User: The target is a bacterial YgiT-type zinc finger domain-containing protein: MLCDICGSEGVKVRQITRTYGKGKDLLVIENIPVITCTHCGESYLTAETLHRIQQIKTNRKNLAVERPVEVASFGS

The starting binder is an antibody Fv: VH: QVQLVQSGAEVKKPGASVKVSCKASGYTFTNYMIHWVRQAPGQGLEWMGYIVPSDGEAKYNEKFKGKATMTSDTSASTAYMELSSLRSDDTAVYYCARLSRLNLDENYWGQGTTVTVSS VL: DIVMTQSPSTLSASVGDRVTITCKASQSIYLALAWYQQKPGKAPKLLISDADDLQSGVPSRFSGSGSGTEFTLTISSLQPDDFATYFCQQYLRLPFTFGQGTKLEIK

Structure prediction before any mutation:
Amino acid sequence: MLCDICGSEGVKVRQITRTYGKGKDLLVIENIPVITCTHCGESYLTAETLHRIQQIKTNRKNLAVERPVEVASFGS
Amino acid sequence: QVQLVQSGAEVKKPGASVKVSCKASGYTFTNYMIHWVRQAPGQGLEWMGYIVPSDGEAKYNEKFKGKATMTSDTSASTAYMELSSLRSDDTAVYYCARLSRLNLDENYWGQGTTVTVSS
Amino acid sequence: DIVMTQSPSTLSASVGDRVTITCKASQSIYLALAWYQQKPGKAPKLLISDADDLQSGVPSRFSGSGSGTEFTLTISSLQPDDFATYFCQQYLRLPFTFGQGTKLEIK
């Protein structure tokens, strides 16, 4: 796999969790693959990954599961 | 804490060259590439290219090949862009930037360098 | 190259107005779209990433929407500090490309 910016072979794949939206509309997407280039320092999501995220956001009723989550406010 | 500080404004005649500097601080300079973006008066932004400080590799937007040369000096934590054979339509503000496509809140821009080319 | 086209080029509005700026990409960029605000003599300020993700410290009257090829920046109730130039950027691939900008002027 080559970096899509600099073309280097020194890329690593790691997984992250991102949240989208707020409050009762909060969506959590786990295990998102991130490409990290050890040559130029770029970290990015591939077009395929971005496409999948878009699909999940538009069809969350079928692609996400509801789970209880504890929410704490730091200041309140 | 991350800062990109650019050299001062330049006034040049057509046919001359100019070298803009971009001094980085607050991070490990060799770990990130530096992009260059220009903005002509009253116009939008154009991506010009990047330099990779760790090995000196540069890549250019096709529009600016032959016009711009991007280099760096790792001992001074400084990126440079030289513009050659200046024309009046090279008049613009030139920005250096450290850009991230993953975490855009970690994007840092220099203050800009105005280059004016006039007879 | 991915062409980013903004509309309108200039928008005149009054304090309190709701304004909408549109950005179209010549091919799908999925969610890889940012919105910037720029005031004269200053570097661009990031407002929104990932099409709809409001940056920390940006007022909640700013919002973004869209995906694929069509995107919208909305200011729900215009404030005096909001008169500036706004532009979108795709960051899917090089060359990074920007919309031509929308100048938001006081009416």

Where do they meet?

Expert: The heavy chain covers target loop residues I5, H39 and C40 and strand residues around E42. The light chain meets the target helix from A47 to K57, plus R18. Numbering is sequential along each chain, and residues without a heavy-chain or light-chain label are the target's. Every structure, gain, loss and neutral effect here is computed rather than measured. Each variant is compared with the template, the best design so far.

User: Is binding preserved, improved, or reduced following heavy-chain N to W at position 31 and R to H at position 101?

Expert: The asparagine grazes C40 and G41; the arginine forms salt bridges with D4 and E42 and contacts I5 and Y44. Predicted binding is preserved, and the template stays. Tryptophan remains peripheral, while histidine's hydrogen bonds to E42 may offset the lost bridges.

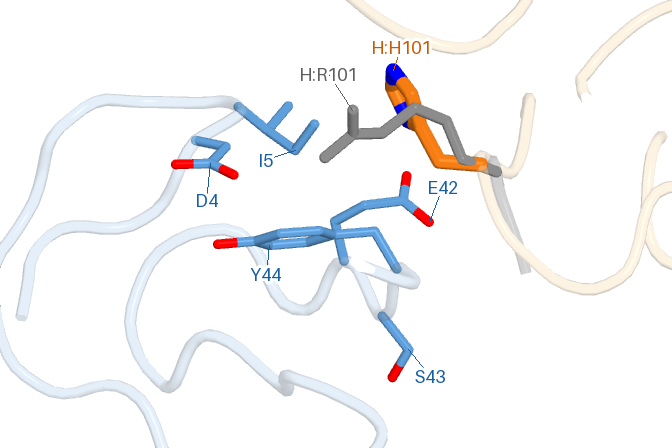
Heavy-chain R to H at position 101, old side chain gray and new orange, with target D4, I5, E42 and Y44 in blue. Each close-up shows one of several predicted models, with close polar atoms joined by dashes; a bond that most other predictions lack is treated as absent in the text.

User: Do heavy-chain E to I at position 57 and light-chain Y to M at position 30 push affinity up or down?

Expert: The glutamate skims C6 and H39; the tyrosine lies against A47, L50 and H51. Predicted affinity goes sharply down. Isoleucine makes no lasting contact and methionine loses A47, suggesting that a broad ring covers this helix better, though either replacement could be responsible.

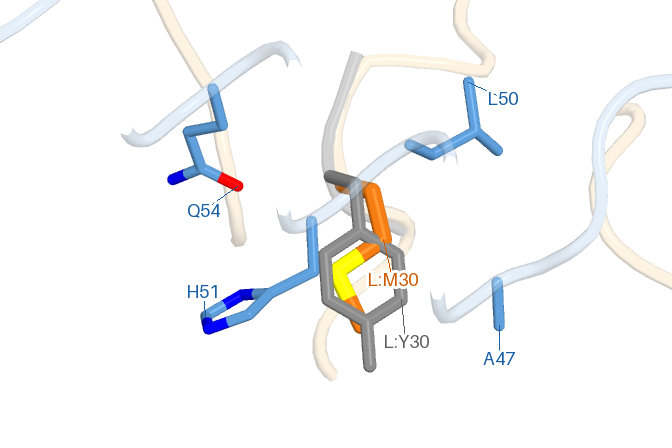
Light-chain Y to M at position 30, with target A47, L50 and H51.

User: Would heavy-chain D to L at position 55 and R to P at position 101 make the binder better?

Expert: The aspartate hydrogen-bonds to H39, and the arginine pairs with D4 and E42. The variant looks worse in the prediction. Leucine touches H39 without bonding, and proline hardly reaches the target, so lost polar contacts may be the cost.

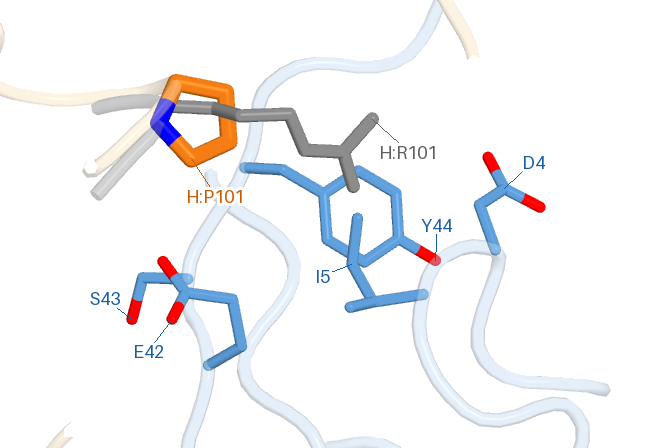
Heavy-chain R to P at position 101, with target D4, E42 and Y44.

User: Tell me what heavy-chain N to Y at position 31 and light-chain A to M at position 32 do to affinity.

Expert: The asparagine only brushes C40 and G41, the alanine L50. The pair lowers computed affinity. Tyrosine grazes G41 and methionine presses against L50, but heavy-chain M33 and Y50 lose hydrogen bonds to the target backbone, perhaps outweighing the gains.

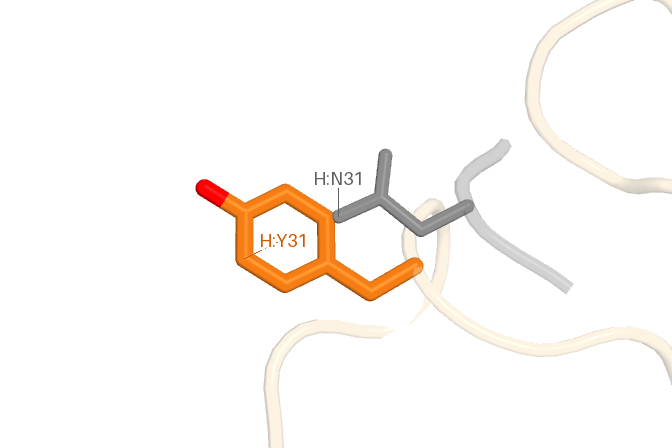
Heavy-chain N to Y at position 31, with no target residue close enough to draw.

User: What are light-chain L to I at position 31 and F to I at position 96 likely to do to binding?

Expert: The leucine contacts I53 and Q54; the phenylalanine has no stable target partner. Little change is expected. Position 31 adds Y20 and L50 while 96 stays uninvolved, but heavy-chain R101 loses its salt bridges, possibly cancelling the gain.

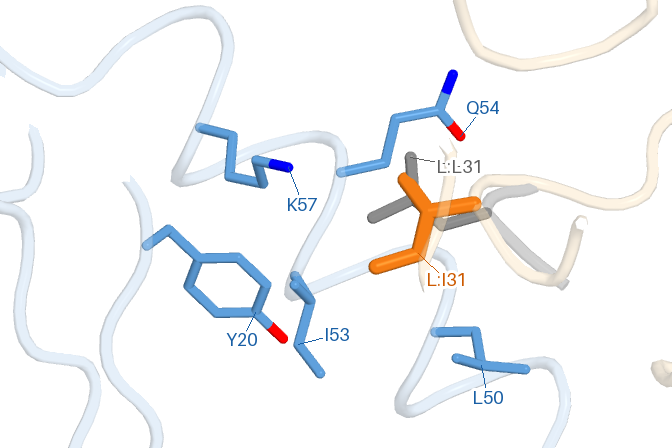
Light-chain L to I at position 31, with target Y20, L50, I53 and Q54.

User: After heavy-chain M to L at position 33 and light-chain D to E at position 53, does the binder bind more or less avidly?

Expert: The methionine contacts I5, C40 and E42; the aspartate makes no steady contact. Binding is predicted to be more avid, and this becomes the template. Leucine keeps its packing against C40 and E42. Glutamate, one carbon longer, reaches Y20, hydrogen-bonds to the G21 backbone and pairs with K57, which plausibly contributes.

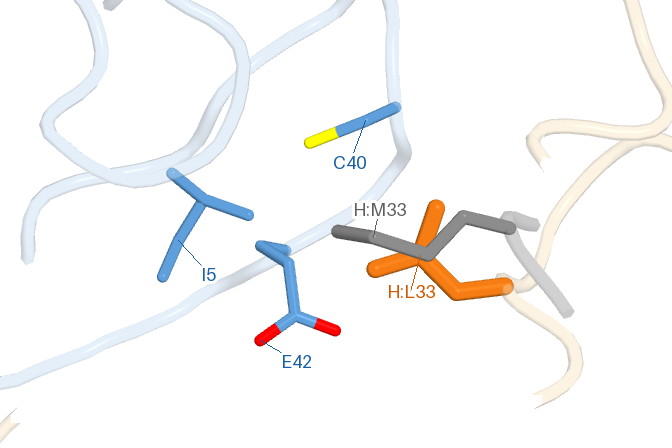
Heavy-chain M to L at position 33, with target I5, C40 and E42.

User: Is binding preserved, improved, or reduced following heavy-chain R to H at position 101 and L to N at position 102?

Expert: The arginine contacts D4, I5 and Y44; the leucine nestles against V34, S43 and L45, its backbone bonded to R18. Predicted binding is greatly reduced. No reliable pose emerges, so the new contacts are unknown. Since histidine is tolerated in an earlier pairing, losing the hydrophobic leucine seems the likelier cause.

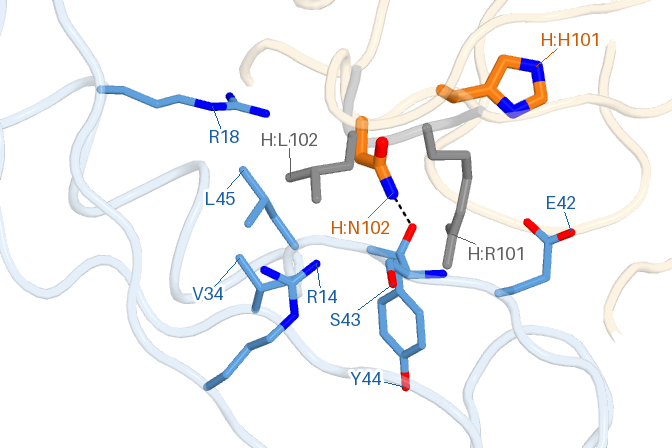
Heavy-chain R to H at position 101 and L to N at position 102, with target R18, V34 and L45.

User: I'd welcome your opinion on whether heavy-chain L to Y at position 33 and N to D at position 103 push affinity up or down.

Expert: The leucine rests on C40 and E42; the asparagine has no lasting contact. Modelled affinity goes far down. Tyrosine adds I5 and aspartate stays unengaged, while heavy-chain V52 loses C40 and heavy-chain R101 its D4 bridge. The ring may crowd its neighbours.

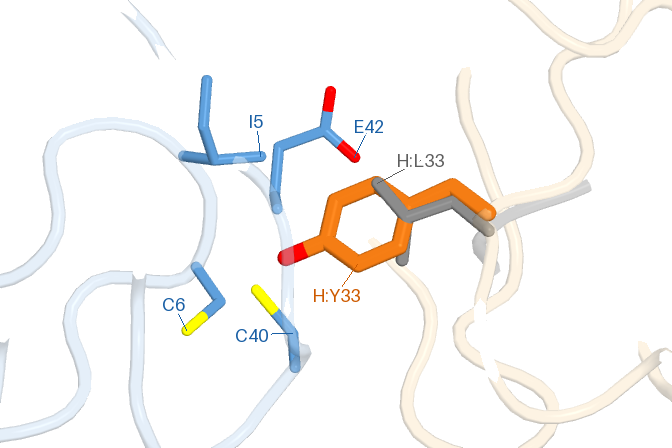
Heavy-chain L to Y at position 33, with target I5, C40 and E42.

User: Would heavy-chain R to N at position 101 and light-chain D to W at position 52 make the binder better? The old residues pair with D4 and K57, respectively.

Expert: Probably not; the prediction is worse. Asparagine bonds to the L45 backbone and tryptophan leans on K57 and T58, apparently too little to replace both salt bridges.

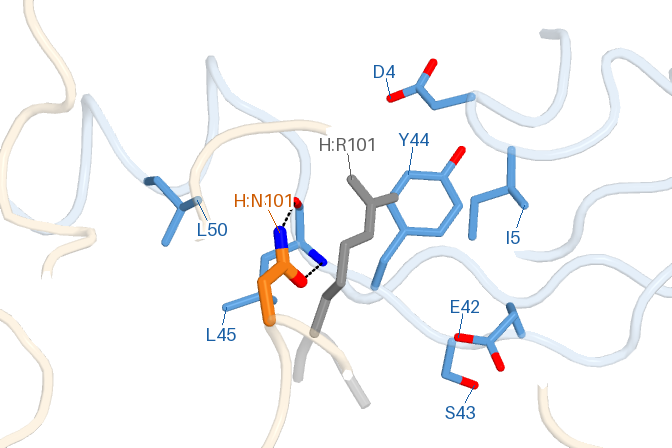
Heavy-chain R to N at position 101, with target D4, I5 and L45.

User: Tell me what heavy-chain Y to R at position 32 and light-chain L to I at position 31 do to affinity.

Expert: The tyrosine grazes C40; the leucine contacts I53 and Q54. The pair raises predicted affinity and joins the template. Arginine forms a salt bridge with E42, which also gains a backbone hydrogen bond from heavy-chain L33. Isoleucine keeps the same partners, so the new charge pair is the likelier contributor.

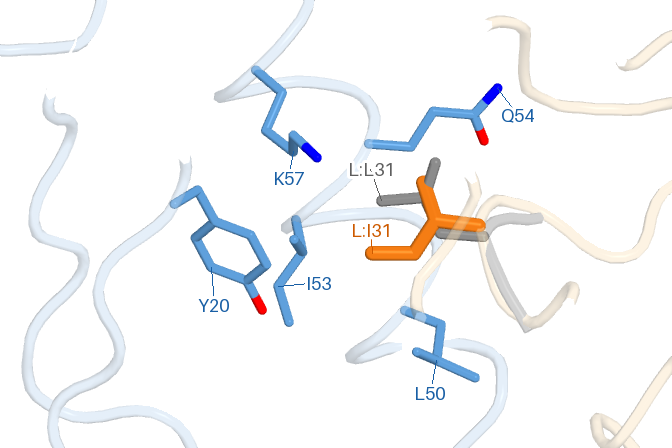
Light-chain L to I at position 31, with target I53 and Q54.

User: What are heavy-chain L to H at position 33 and light-chain D to S at position 50 likely to do to binding?

Expert: The leucine contacts C40 and E42; the aspartate pairs with R18 and touches Y20. Binding is expected to diminish. Histidine keeps the packing but loses the backbone bond to E42. Serine gives up R18 and heavy-chain R32 loses its E42 bridge, suggesting that charge pairing matters.

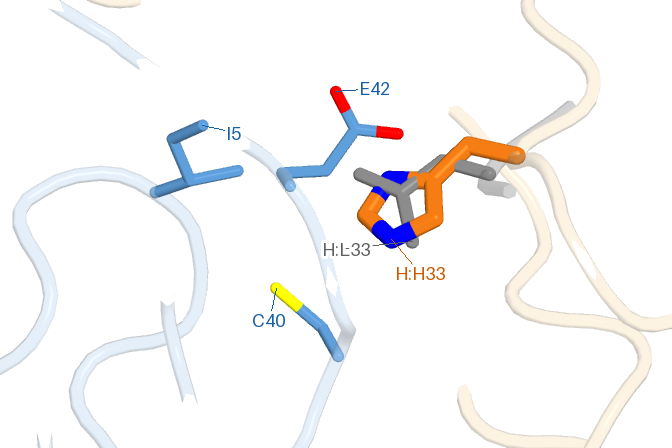
Heavy-chain L to H at position 33, with target C40 and E42.

User: After heavy-chain N to L at position 31 and light-chain D to Y at position 52, is binding more or less avid?

Expert: The asparagine skims C40 and G41; the aspartate pairs with K57. Computed binding is far less avid. Leucine stays marginal, and tyrosine touches K57 without balancing its charge. As with tryptophan there, the missing salt bridge is a plausible cause.

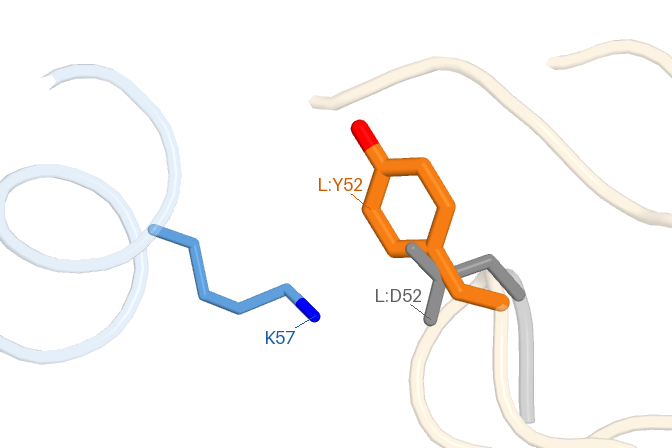
Light-chain D to Y at position 52, with target K57.

User: Is binding preserved, improved, or reduced following heavy-chain Y to F at position 50 and light-chain D to Y at position 50?

Expert: The original tyrosine hydrogen-bonds to the I5 backbone; the aspartate pairs with R18. Predicted binding is strongly reduced. Phenylalanine still touches I5 but lacks the bonding hydroxyl, and the new tyrosine lies against L45 and L50. Packing seems a poor substitute for those polar links.

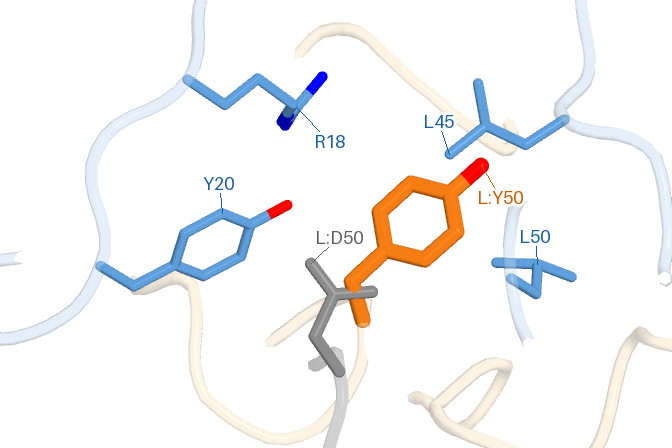
Light-chain D to Y at position 50, with target R18, Y20, L45 and L50.

User: Do heavy-chain L to V at position 33 and D to E at position 55 push affinity up or down? The leucine contacts C40 and E42, and the aspartate bonds to H39.

Expert: Neither direction, the prediction suggests. Valine loses C40 but keeps E42 and the backbone bond, while glutamate only brushes H39. The hydrogen bond to H39 therefore looks dispensable here.

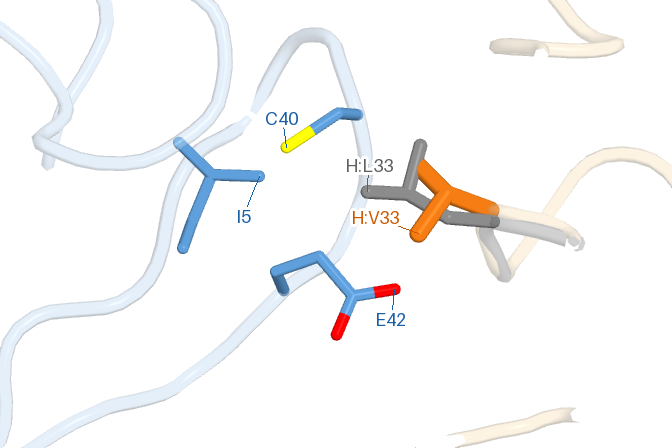
Heavy-chain L to V at position 33, with target C40 and E42.

User: Would heavy-chain N to S at position 31 and R to M at position 101 make the binder better?

Expert: The asparagine grazes C40 and G41; the arginine now touches I5 and Y44 with no salt bridge. Probably, yes: predicted binding improves, and both replacements enter the template. Serine stays peripheral, methionine contacts I5, and heavy-chain R32 adds packing against E42. A nonpolar chain may suit I5 better than an unpaired charge, though neither replacement is tested alone.

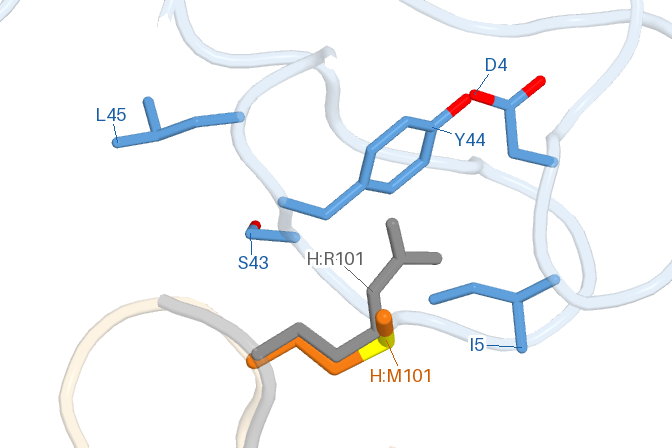
Heavy-chain R to M at position 101, with target D4, I5 and Y44.

User: Tell me what heavy-chain N to Y at position 103 and D to S at position 105 do to affinity.

Expert: The asparagine just reaches R18; the aspartate has no steady partner. Computed affinity is essentially unchanged. Tyrosine skims I16 and R18 and serine stays unengaged, so both probably contribute little directly.

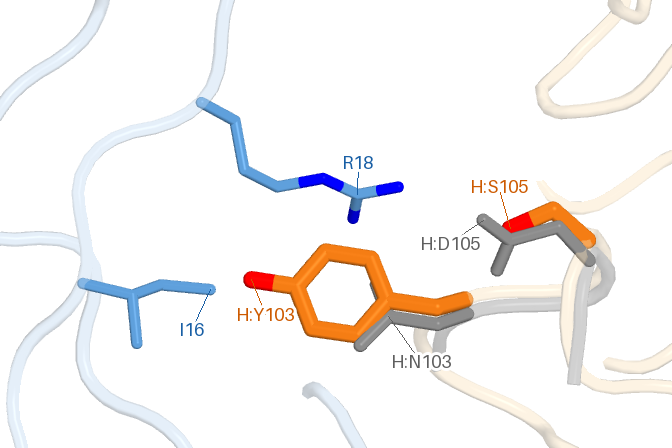
Heavy-chain N to Y at position 103 and D to S at position 105, with target I16 and R18.

User: What are light-chain Y to F at position 30 and L to I at position 92 likely to do to binding?

Expert: The tyrosine covers A47, L50, H51 and Q54; the leucine touches A47. No real change is predicted. Phenylalanine keeps those contacts and isoleucine adds L50, suggesting that the ring matters more than its hydroxyl.

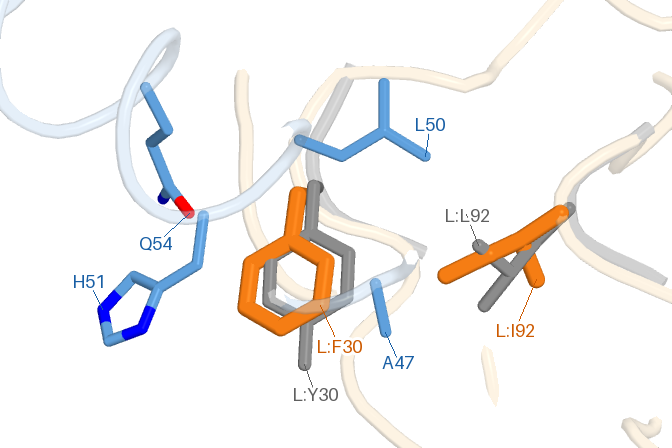
Light-chain Y to F at position 30 and L to I at position 92, with target A47, L50, H51 and Q54.

User: After heavy-chain L to R at position 33 and light-chain Y to N at position 30, does the binder bind more or less avidly?

Expert: The leucine contacts C40 and E42; the tyrosine spans A47 to Q54. Modelled binding is much less avid. The new arginine bonds to the C40 backbone and pairs with E42, but heavy-chain R32 loses that partner, and asparagine retains only L50. Competition for E42 and poorer helix coverage may both hurt.

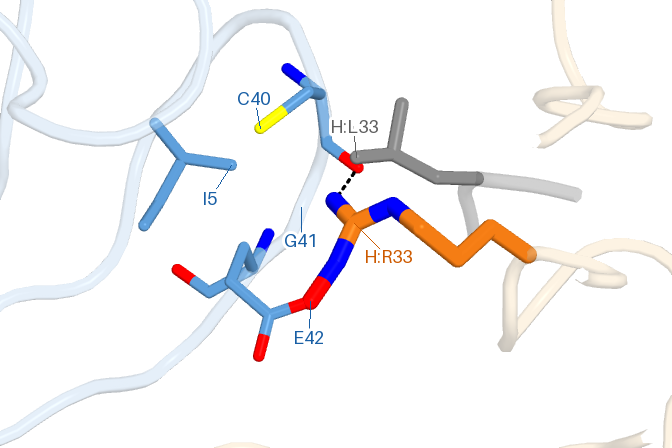
Heavy-chain L to R at position 33, with target C40 and E42.

User: Which design is best overall, and what does this target want?

Expert: The best carries heavy-chain S31, R32, L33 and M101 with light-chain I31 and E53: VH: QVQLVQSGAEVKKPGASVKVSCKASGYTFTSRLIHWVRQAPGQGLEWMGYIVPSDGEAKYNEKFKGKATMTSDTSASTAYMELSSLRSDDTAVYYCARLSMLNLDENYWGQGTTVTVSS VL: DIVMTQSPSTLSASVGDRVTITCKASQSIYIALAWYQQKPGKAPKLLISDADELQSGVPSRFSGSGSGTEFTLTISSLQPDDFATYFCQQYLRLPFTFGQGTKLEIK

It is predicted to bind far better than the starting design, with a confidently modelled interface.

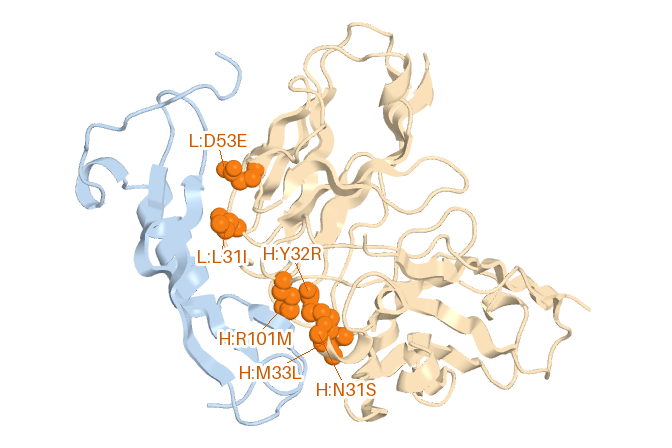
The final complex, target pale blue and binder pale orange, with changed side chains as orange spheres.

On the heavy chain, the predictions favor a positive charge at 32 for E42, a modest aliphatic residue at 33, tyrosine at 50 for the I5 backbone, methionine at 101 against I5, and leucine at 102 against V34 and L45. On the light chain, they favor an aromatic ring at 30 and an aliphatic residue at 31 along the helix, aspartates at 50 and 52 for R18 and K57, and glutamate at 53 reaching Y20 and G21.

They argue against rings or arginine at heavy-chain 33, a polar residue at heavy-chain 102, and removing the light-chain ring at 30 or charges at 50 and 52. Because the replacements come in pairs, each single-position preference remains an inference.